Fitting a nanobody loop to an Ig-like domain from Nonomuraea

One lysine stands out on this target, a positive charge on a strand in a site made largely of small or nonpolar side chains. The target is an Ig-like domain-containing protein from Nonomuraea, possibly a single domain of it, and the binder is a 126-residue nanobody. The structures and binding outcomes that follow were all predicted, with no affinity measurements behind them.

Target sequence: MKSMRAALVVGAMGAVAMMGAPASASVTAFASASTPAASVTTSAAEALVATCSKGSYRLKVIVTYINTTFGHRFSRVHWTASGGPTTVKVSLVQDRGGLPDAEFLATVITGNSGSRAISATRPMAHRVFVKLAGRNGVTSCVGQSGVV

Starting nanobody: QVQLVESGGGLVQAGGSLRLSCAASGRTFSTYTYGWFRQAQGKEREFVATINRGSRRTYYTNSVKGRFTISRDDATNTVYLQMNSLKPEDTAIYYCAAIRYNVAHIENWEEAMDYWGQGTQVTVSS

In silico complex, binder last:
């Protein structure tokens, strides 16, 4: 997978708990436009999951998103790591086929576990995946998710 | 959090069938992607099959396609692996596993799973 650095940080939405309207307003949301879909947990969040391991160093990153009429809306990064203190660059990347990959969001995380809000929306036609590059002071590993 | 208990393993002759069950306890069965894995003696545990939330997508390793079927019943919180046309090389301990989220594809399903059952032995005799 080719990679190209293009740090794209879209505005931070440290948003938390969403309160329930009806579970999904898929049909009504199309008709209603300004639906409170943001206040509804629309189905299980989808996830891009990337892992890597090298020796005792293990790293898993989960980036959650929901599908909307206008694309994938990414909202949170979750991570766990073992085998030592870790620093990880997590990149959300568009695969552009024969063109260089285009990074549209990156964040750097530390610690053995955590969760961080992010905000990015990409058209459904974009092929998107997560890359990770982690290190724990003595070793490093890289990994990537599947493409959606 | 979810707890997983497999059952339905046993001894079967080649060409036969077994159905494995994975009982999941916890309030949020429907929010998980489930998978079956297996470990033959002396080998690394390998991916067999996964099923996403809502039974929308299934994935299988190549050696079981056409013979094994993963399914889920959200009303009874149970995941199944129907295994037909069994071969001696299907002999293994079979594990149920889960991760919260709908996950379309993962390079390493085993590293991605958060919850694991204890396993059930399947032995296929020739």
């Amino acid at each position: 997978m080719k990679s190209m650095r293009a740090a794209l940080v879209v505005g931070a939405m440290g948003a938390v708990a969403m309160m329930g309207a009806p579970a999904s307003a898929s049909v009504t949301a199309f008709a209603s436009a300004s639906t409170p879909a943001a206040s509804v947990t629309t189905s299980a969040a989808e996830a891009l999951v990337a892992t890597c391991s090298k020796g005792s160093y293990r790293l898993k990153v989960i980036v959650t998103y929901i599908n909307t009429t206008f694309g994938h809306r990414f909202s949170r990064v979750h991570w766990t790591a073992s085998g030592g203190p870790t620093t990880v660059k997590v990149s959300l990347v568009q695969d552009r086929g024969g063109l260089p990959d285009a990074e549209f969001l990156a964040t750097v995380i530390t610690g053995n576990s955590g969760s961080r809000a992010i905000s990015a929306t990409r058209p459904m036609a974009h092929r998107v995946f997560v890359k990770l590059a982690g290190r724990n002071g003595v070793t490093s590993c890289v990994g990537q998710s599947g493409v959606v | 959090q979810v707890q997983l208990v497999e059952s339905g393993g046993g001894l079967v002759q080649a060409g036969g069938s077994l159905r494995l069950s994975c009982a999941a306890s916890g309030r949020t069965f429907s929010t998980y992607t489930y998978g079956w894995f297996r470990q033959a003696q002396g080998k690394e545990r390998e991916f067999v099959a996964t099923i996403n939330r809502g039974s929308r997508r299934t994935y299988y390793t190549n050696s079981v396609k056409g013979r094994f079927t993963i399914s889920r019943d959200d009303a009874t919180n149970t995941v199944y692996l129907q295994m037909n046309s069994l071969k001696p090389e299907d002999t293994a301990i079979y594990y149920c596993a889960a991760i919260r989220y709908n996950v379309a594809h993962i390079e390493n399903w085993e590293e991605a799973m958060d919850y694991w059952g204890q396993g059930t032995q399947v032995t296929v005799s020739s």

Numbering runs straight along each chain and follows no antibody scheme. At the start, the nanobody made its steady contacts through CDR3. Its Tyr101 lay against target Ala45, Ala47, Ile62 and Thr64, and its Asn102 paired backbone to backbone with Ala45 and Ala47. Binder Val103 and Ile106 covered target Val49. Farther along, binder Glu111 hydrogen-bonded to target Thr51 and Ser53, while binder Ala112 and Asp114 met that lysine, Lys60. Each design was made from the best one so far, the parent sequence, and compared with it.

We begin with E111Y, which replaced the glutamate bonded to target Thr51 and Ser53. Predicted binding was reduced. The tyrosine rested against both residues and reached target Arg58, but the hydrogen bonds were gone. A ring was probably a poor exchange for a carboxylate that could accept bonds from hydroxyl groups.

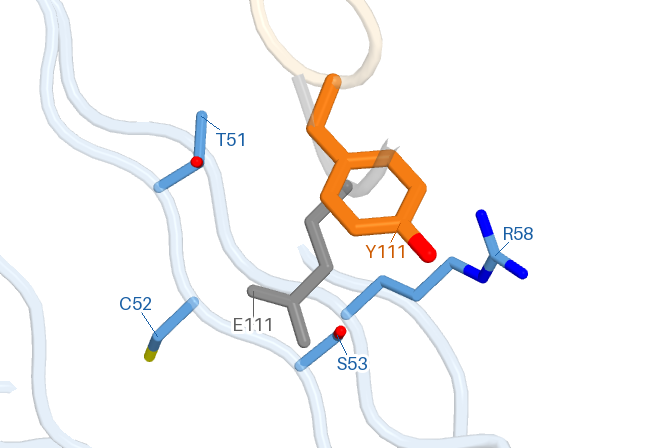
E111Y beside target Thr51, Ser53 and Arg58, with the old side chain gray, the new one orange and target residues blue. In every panel, a dashed line is a polar contact in that particular model; only those that persist from model to model count as bonds in the text.

Next came R53V/N102L/E107T/A112L. Binder Arg53, in CDR2, had grazed target Ala45, and Glu107 had no lasting contact. Asn102 had bonded to target Ala45, Glu46 and Ala47, and Ala112 to Lys60. This design was far less likely to bind, by the model, and no reliable pose emerged. Leucine cannot make asparagine's side-chain hydrogen bonds, which may have mattered, but any of the substitutions could have contributed.

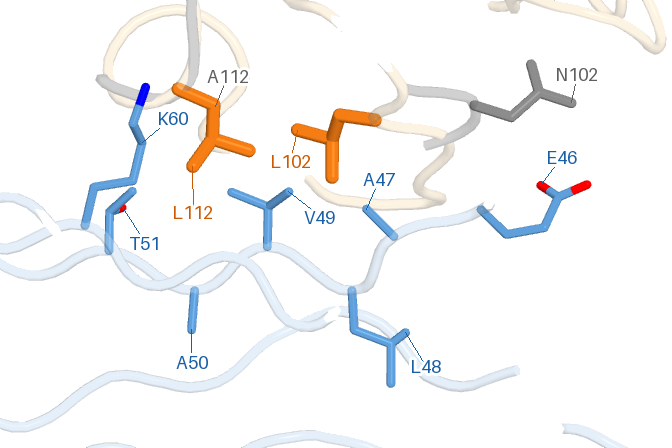
N102L and A112L overlaid on the parent pose, near target Glu46, Ala47, Val49 and Lys60.

A104L/A112Q enlarged two alanines, one brushing target Ala47 and Val148, the other bonded through its backbone to Lys60. The pair was predicted to destabilize the complex severely, and the nanobody could not be placed with confidence. One or both positions may have had little spare room.

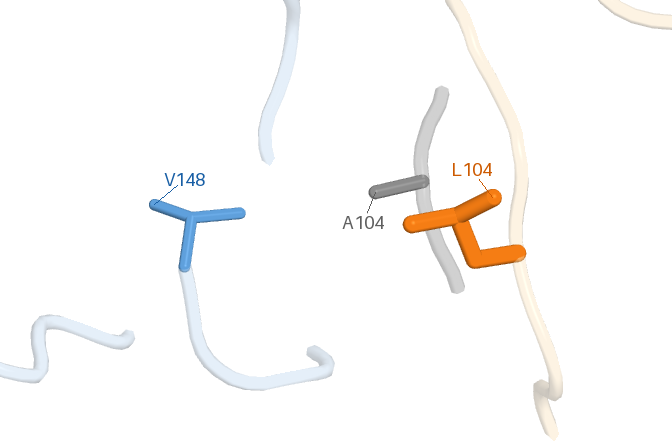
A104L overlaid on the parent pose, beside target Val148.

In R53K/Y101R/N102G/N108L, the tyrosine on target Ile62 and Thr64 changed along with the asparagine on Glu46. Binder Arg53 and Asn108 had only skimmed target Ala45 and Thr51, respectively. Predicted binding fell sharply, with no dependable pose. A charge on a mostly nonpolar patch and a flexible glycine in a paired backbone were both plausible causes.

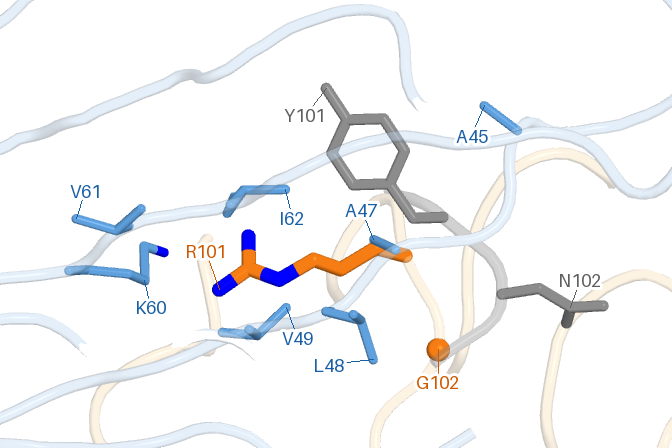
Y101R and N102G overlaid on the parent pose, near target Ala45, Ala47 and Ile62.

I106V trimmed one carbon from a side chain resting on target Val49. It was predicted to stabilize the complex, and this design became the parent sequence. The valine lay against the same residue, so the contacts alone did not explain the gain.

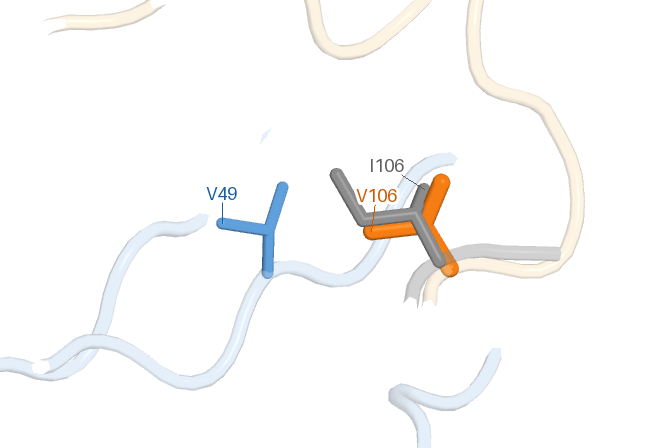
I106V beside target Val49.

E111R reversed the charge of the residue bonded to target Thr51 and Ser53. By the model, binding became much less likely. The arginine kept a bond to Ser53 but sat near target Arg58, and the pose moved. Binder Met113 gained a backbone bond to Lys60, while binder Asn102 lost its bond to Glu46 and Val106 left Val49. Repulsion between the arginines probably added to the cost of losing the glutamate.

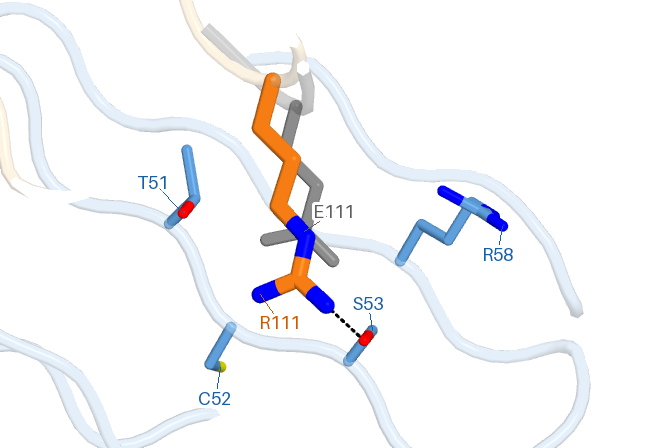
E111R near target Thr51, Ser53 and Arg58.

R53K was then tried alone, at a CDR2 arginine that in this parent leaned on target Ala44. Predicted binding was essentially unchanged, and the parent was kept. The lysine hardly reached Ala44, suggesting that this contact counted for little and that R53K had not been the main trouble in its earlier combination.

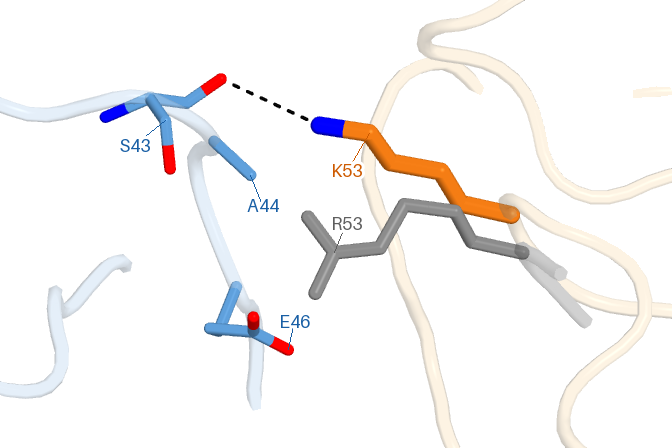
R53K near target Ser43, Ala44 and Glu46.

Y101N/A112Y took the ring off target Ala47, Ile62 and Thr64, and put one on the alanine whose backbone met Lys60. The model made this design far less likely to bind and found no trustworthy pose. Asparagine may have left the patch uncovered, or tyrosine may have crowded its new surroundings.

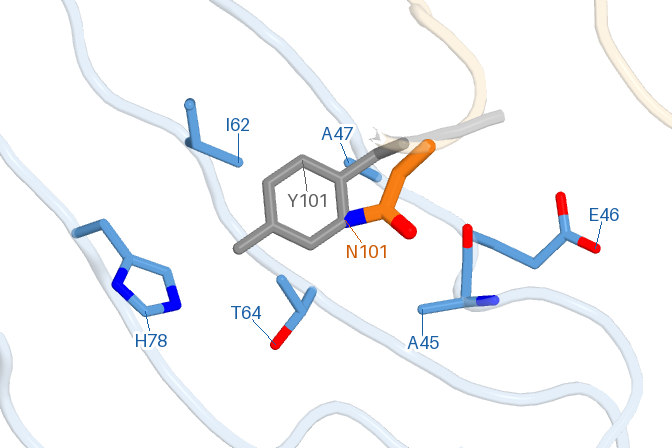
Y101N overlaid on the parent pose, near target Ala47, Ile62, Thr64 and His78.

V103I/E111D lengthened a valine on target Val49 and shortened the glutamate on Thr51 and Ser53. Predicted binding was greatly reduced. The pose shifted, and although the isoleucine still touched Val49, the aspartate lay against Thr51 without the hydrogen bonds. That suggested reach mattered as well as charge, though the isoleucine may have shared the blame.

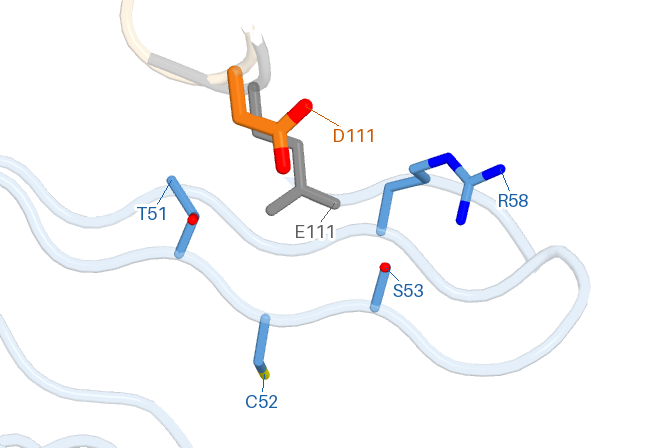
E111D near target Thr51, Ser53 and Arg58.

D114Y replaced the aspartate that formed a salt bridge with target Lys60. On its own, it was predicted to destabilize the complex greatly, leaving no credible pose. A neutral ring cannot balance the lysine's charge, so losing the ion pair was the likely cause.

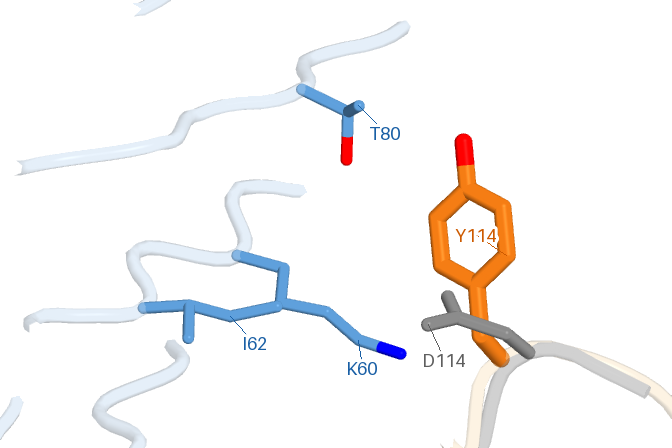
D114Y near target Lys60, Ile62 and Thr80.

N102I/A112P altered two residues that used their backbones, one to bond with target Ala45 and Ala47, the other with Lys60. Binding was far less likely, by the model, and the pose was unresolved. Isoleucine could not replace the side-chain bond to target Glu46, and proline may have constrained the loop, but their effects could not be separated.

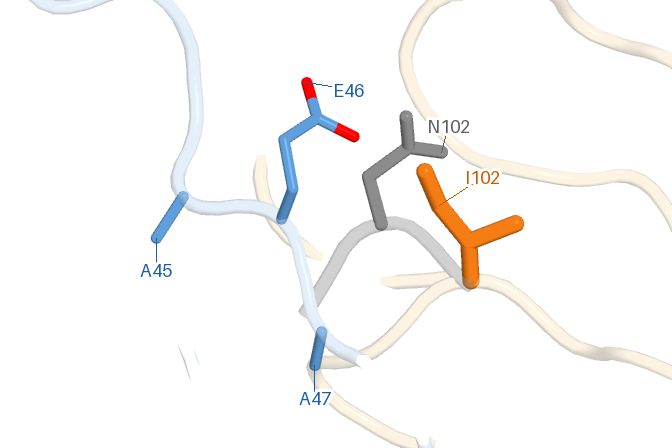
N102I overlaid on the parent pose, beside target Ala45, Glu46 and Ala47.

Then came I99L/H105S/V106T/Y115L. Ile99 had lightly touched target Val49, Lys60 and Ile62, and His105 had grazed Gly146. Val106 sat on Val49, and Tyr115 had no regular partner. Predicted binding was improved, and all four substitutions passed into the new parent sequence.

The pose shifted. Binder Ser105 paired its backbone with target Val49 and bonded to the backbones of Gly146 and Val147. Binder Thr106 stayed on Val49 and added a bond to its backbone, while neither leucine made steady contact. Elsewhere, binder Ala104 paired with target Ala47, Tyr101 reached target His78, and binder Arg57 formed a salt bridge with Glu46. Binder Asn102 gave up its backbone pairing with Ala45 and its packing on Glu46. The small hydroxyl-bearing residues probably let CDR3 lie closer along the target strand, although this design could not apportion the credit.

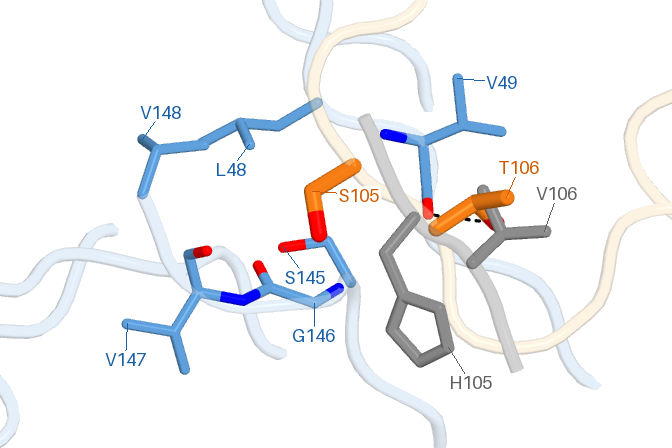
H105S and V106T near target Val49, Gly146 and Val147.

Y101K/N108L changed the tyrosine now covering target Ala47, Ile62, Thr64 and His78, plus an asparagine at the fringe of Thr51. Predicted binding dropped steeply, and no convincing pose was found. Lysine probably suited the patch poorly, but N108L had also accompanied Y101R and could not be cleared.

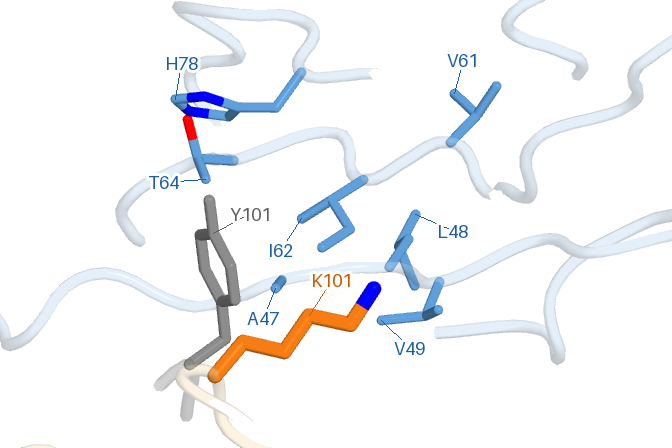
Y101K overlaid on the parent pose, near target Ala47, Ile62, Thr64 and His78.

V103W/E107M replaced a valine on target Val49 and a glutamate that, in this parent, bonded to target Gln144 and lay against Ser145. The pair was predicted to destabilize the complex badly, and the model settled on no pose. Tryptophan may have been too large, and methionine was a poor stand-in for a polar contact.

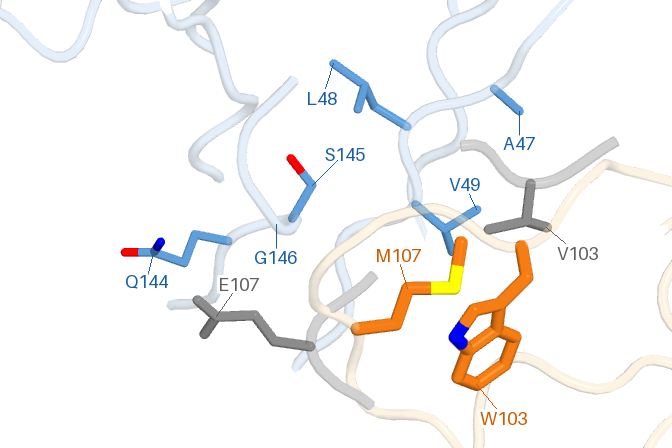
V103W and E107M overlaid on the parent pose, near target Val49, Gln144 and Ser145.

S105H restored the original histidine in place of the serine bonded to target Val49, Gly146 and Val147. This design was much less likely to bind, by the model. The histidine only brushed Gly146. Binder Asn102 regained its packing on Glu46, but Ala104 lost contact with target Tyr65, Thr106 its packing on Val49, and Glu107 its bond to Gln144. This isolated the serine as important in this parent, probably because it was small enough to let its neighbors reach the target too.

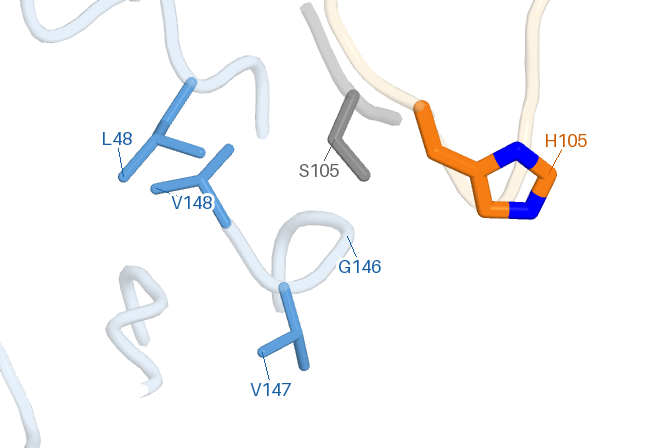
S105H near target Leu48, Gly146, Val147 and Val148.

Y101F/E107R removed the hydroxyl from the ring on target Ala47, Ile62, Thr64 and His78, and reversed the charge beside Gln144 and Ser145. The pair was predicted to stabilize the complex and became the parent sequence. Phenylalanine kept the same neighbors, so the hydroxyl appeared dispensable. Arginine lay along Gln144 and Ser145, exchanging the bond to Gln144 for one to the Ser145 backbone, and binder Asn102 gained a bond to the Ala45 backbone. Either substitution, or both, could have supplied the gain.

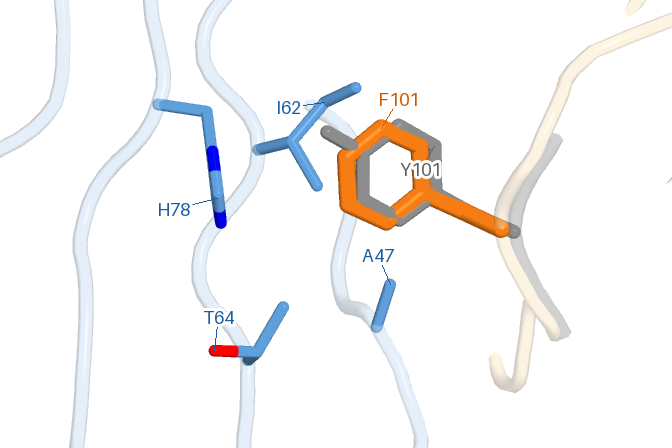
Y101F beside target Ala47, Ile62, Thr64 and His78.

D114Y was tried on this parent as well, where the aspartate still paired with target Lys60. Predicted binding was again sharply reduced. The pose shifted and the tyrosine found no steady partner, so the contacts gained elsewhere apparently could not make up for the salt bridge.

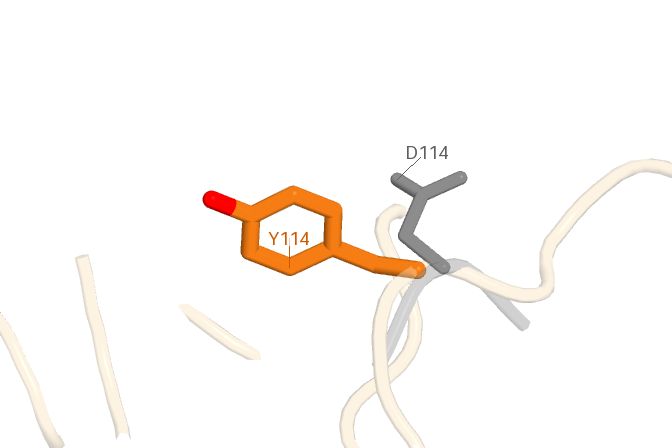
D114Y, with the parent nanobody overlaid on the variant's pose.

The best design overall therefore carried I99L/Y101F/H105S/V106T/E107R/Y115L. It was far more likely to bind than the starting nanobody, by the model, and its interface was predicted with confidence.

Final nanobody: QVQLVESGGGLVQAGGSLRLSCAASGRTFSTYTYGWFRQAQGKEREFVATINRGSRRTYYTNSVKGRFTISRDDATNTVYLQMNSLKPEDTAIYYCAALRFNVASTRNWEEAMDLWGQGTQVTVSS

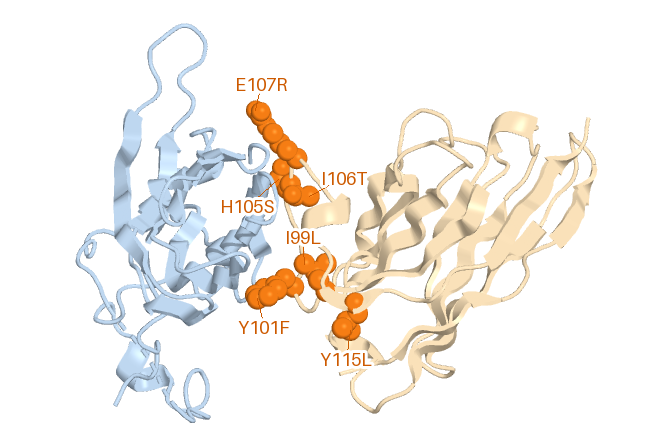
The whole final complex, with the target pale blue, the nanobody pale orange and side chains that differ from the start as orange spheres.

So what did this target want? The predictions favored a CDR3 that ran along the strand holding target Ala47 and Val49, pairing with it through the backbones of binder Asn102, Ala104 and Ser105. The small serine, tucked against target Gly146 and Val147, had the most direct support. Compact side chains at binder 103 and 106, valine and threonine, covered Val49. An aromatic ring at binder 101 suited the patch around target Ile62 and Thr64, Asn102 supplied a polar partner for Glu46, and a long polar side chain at binder 107 reached Gln144 and Ser145. At the other end, the predictions favored glutamate at binder 111 for target Thr51 and Ser53, alanine at 112, and aspartate at 114 for Lys60.

They argued against trading either of those acids for tyrosine, placing a positive charge near target Arg58, or putting histidine at binder 105. More tentatively, since these were only tried in combination, they disfavored losing the ring at 101, replacing Asn102, shortening Glu111, or adding bulk at 103, 104 or 112.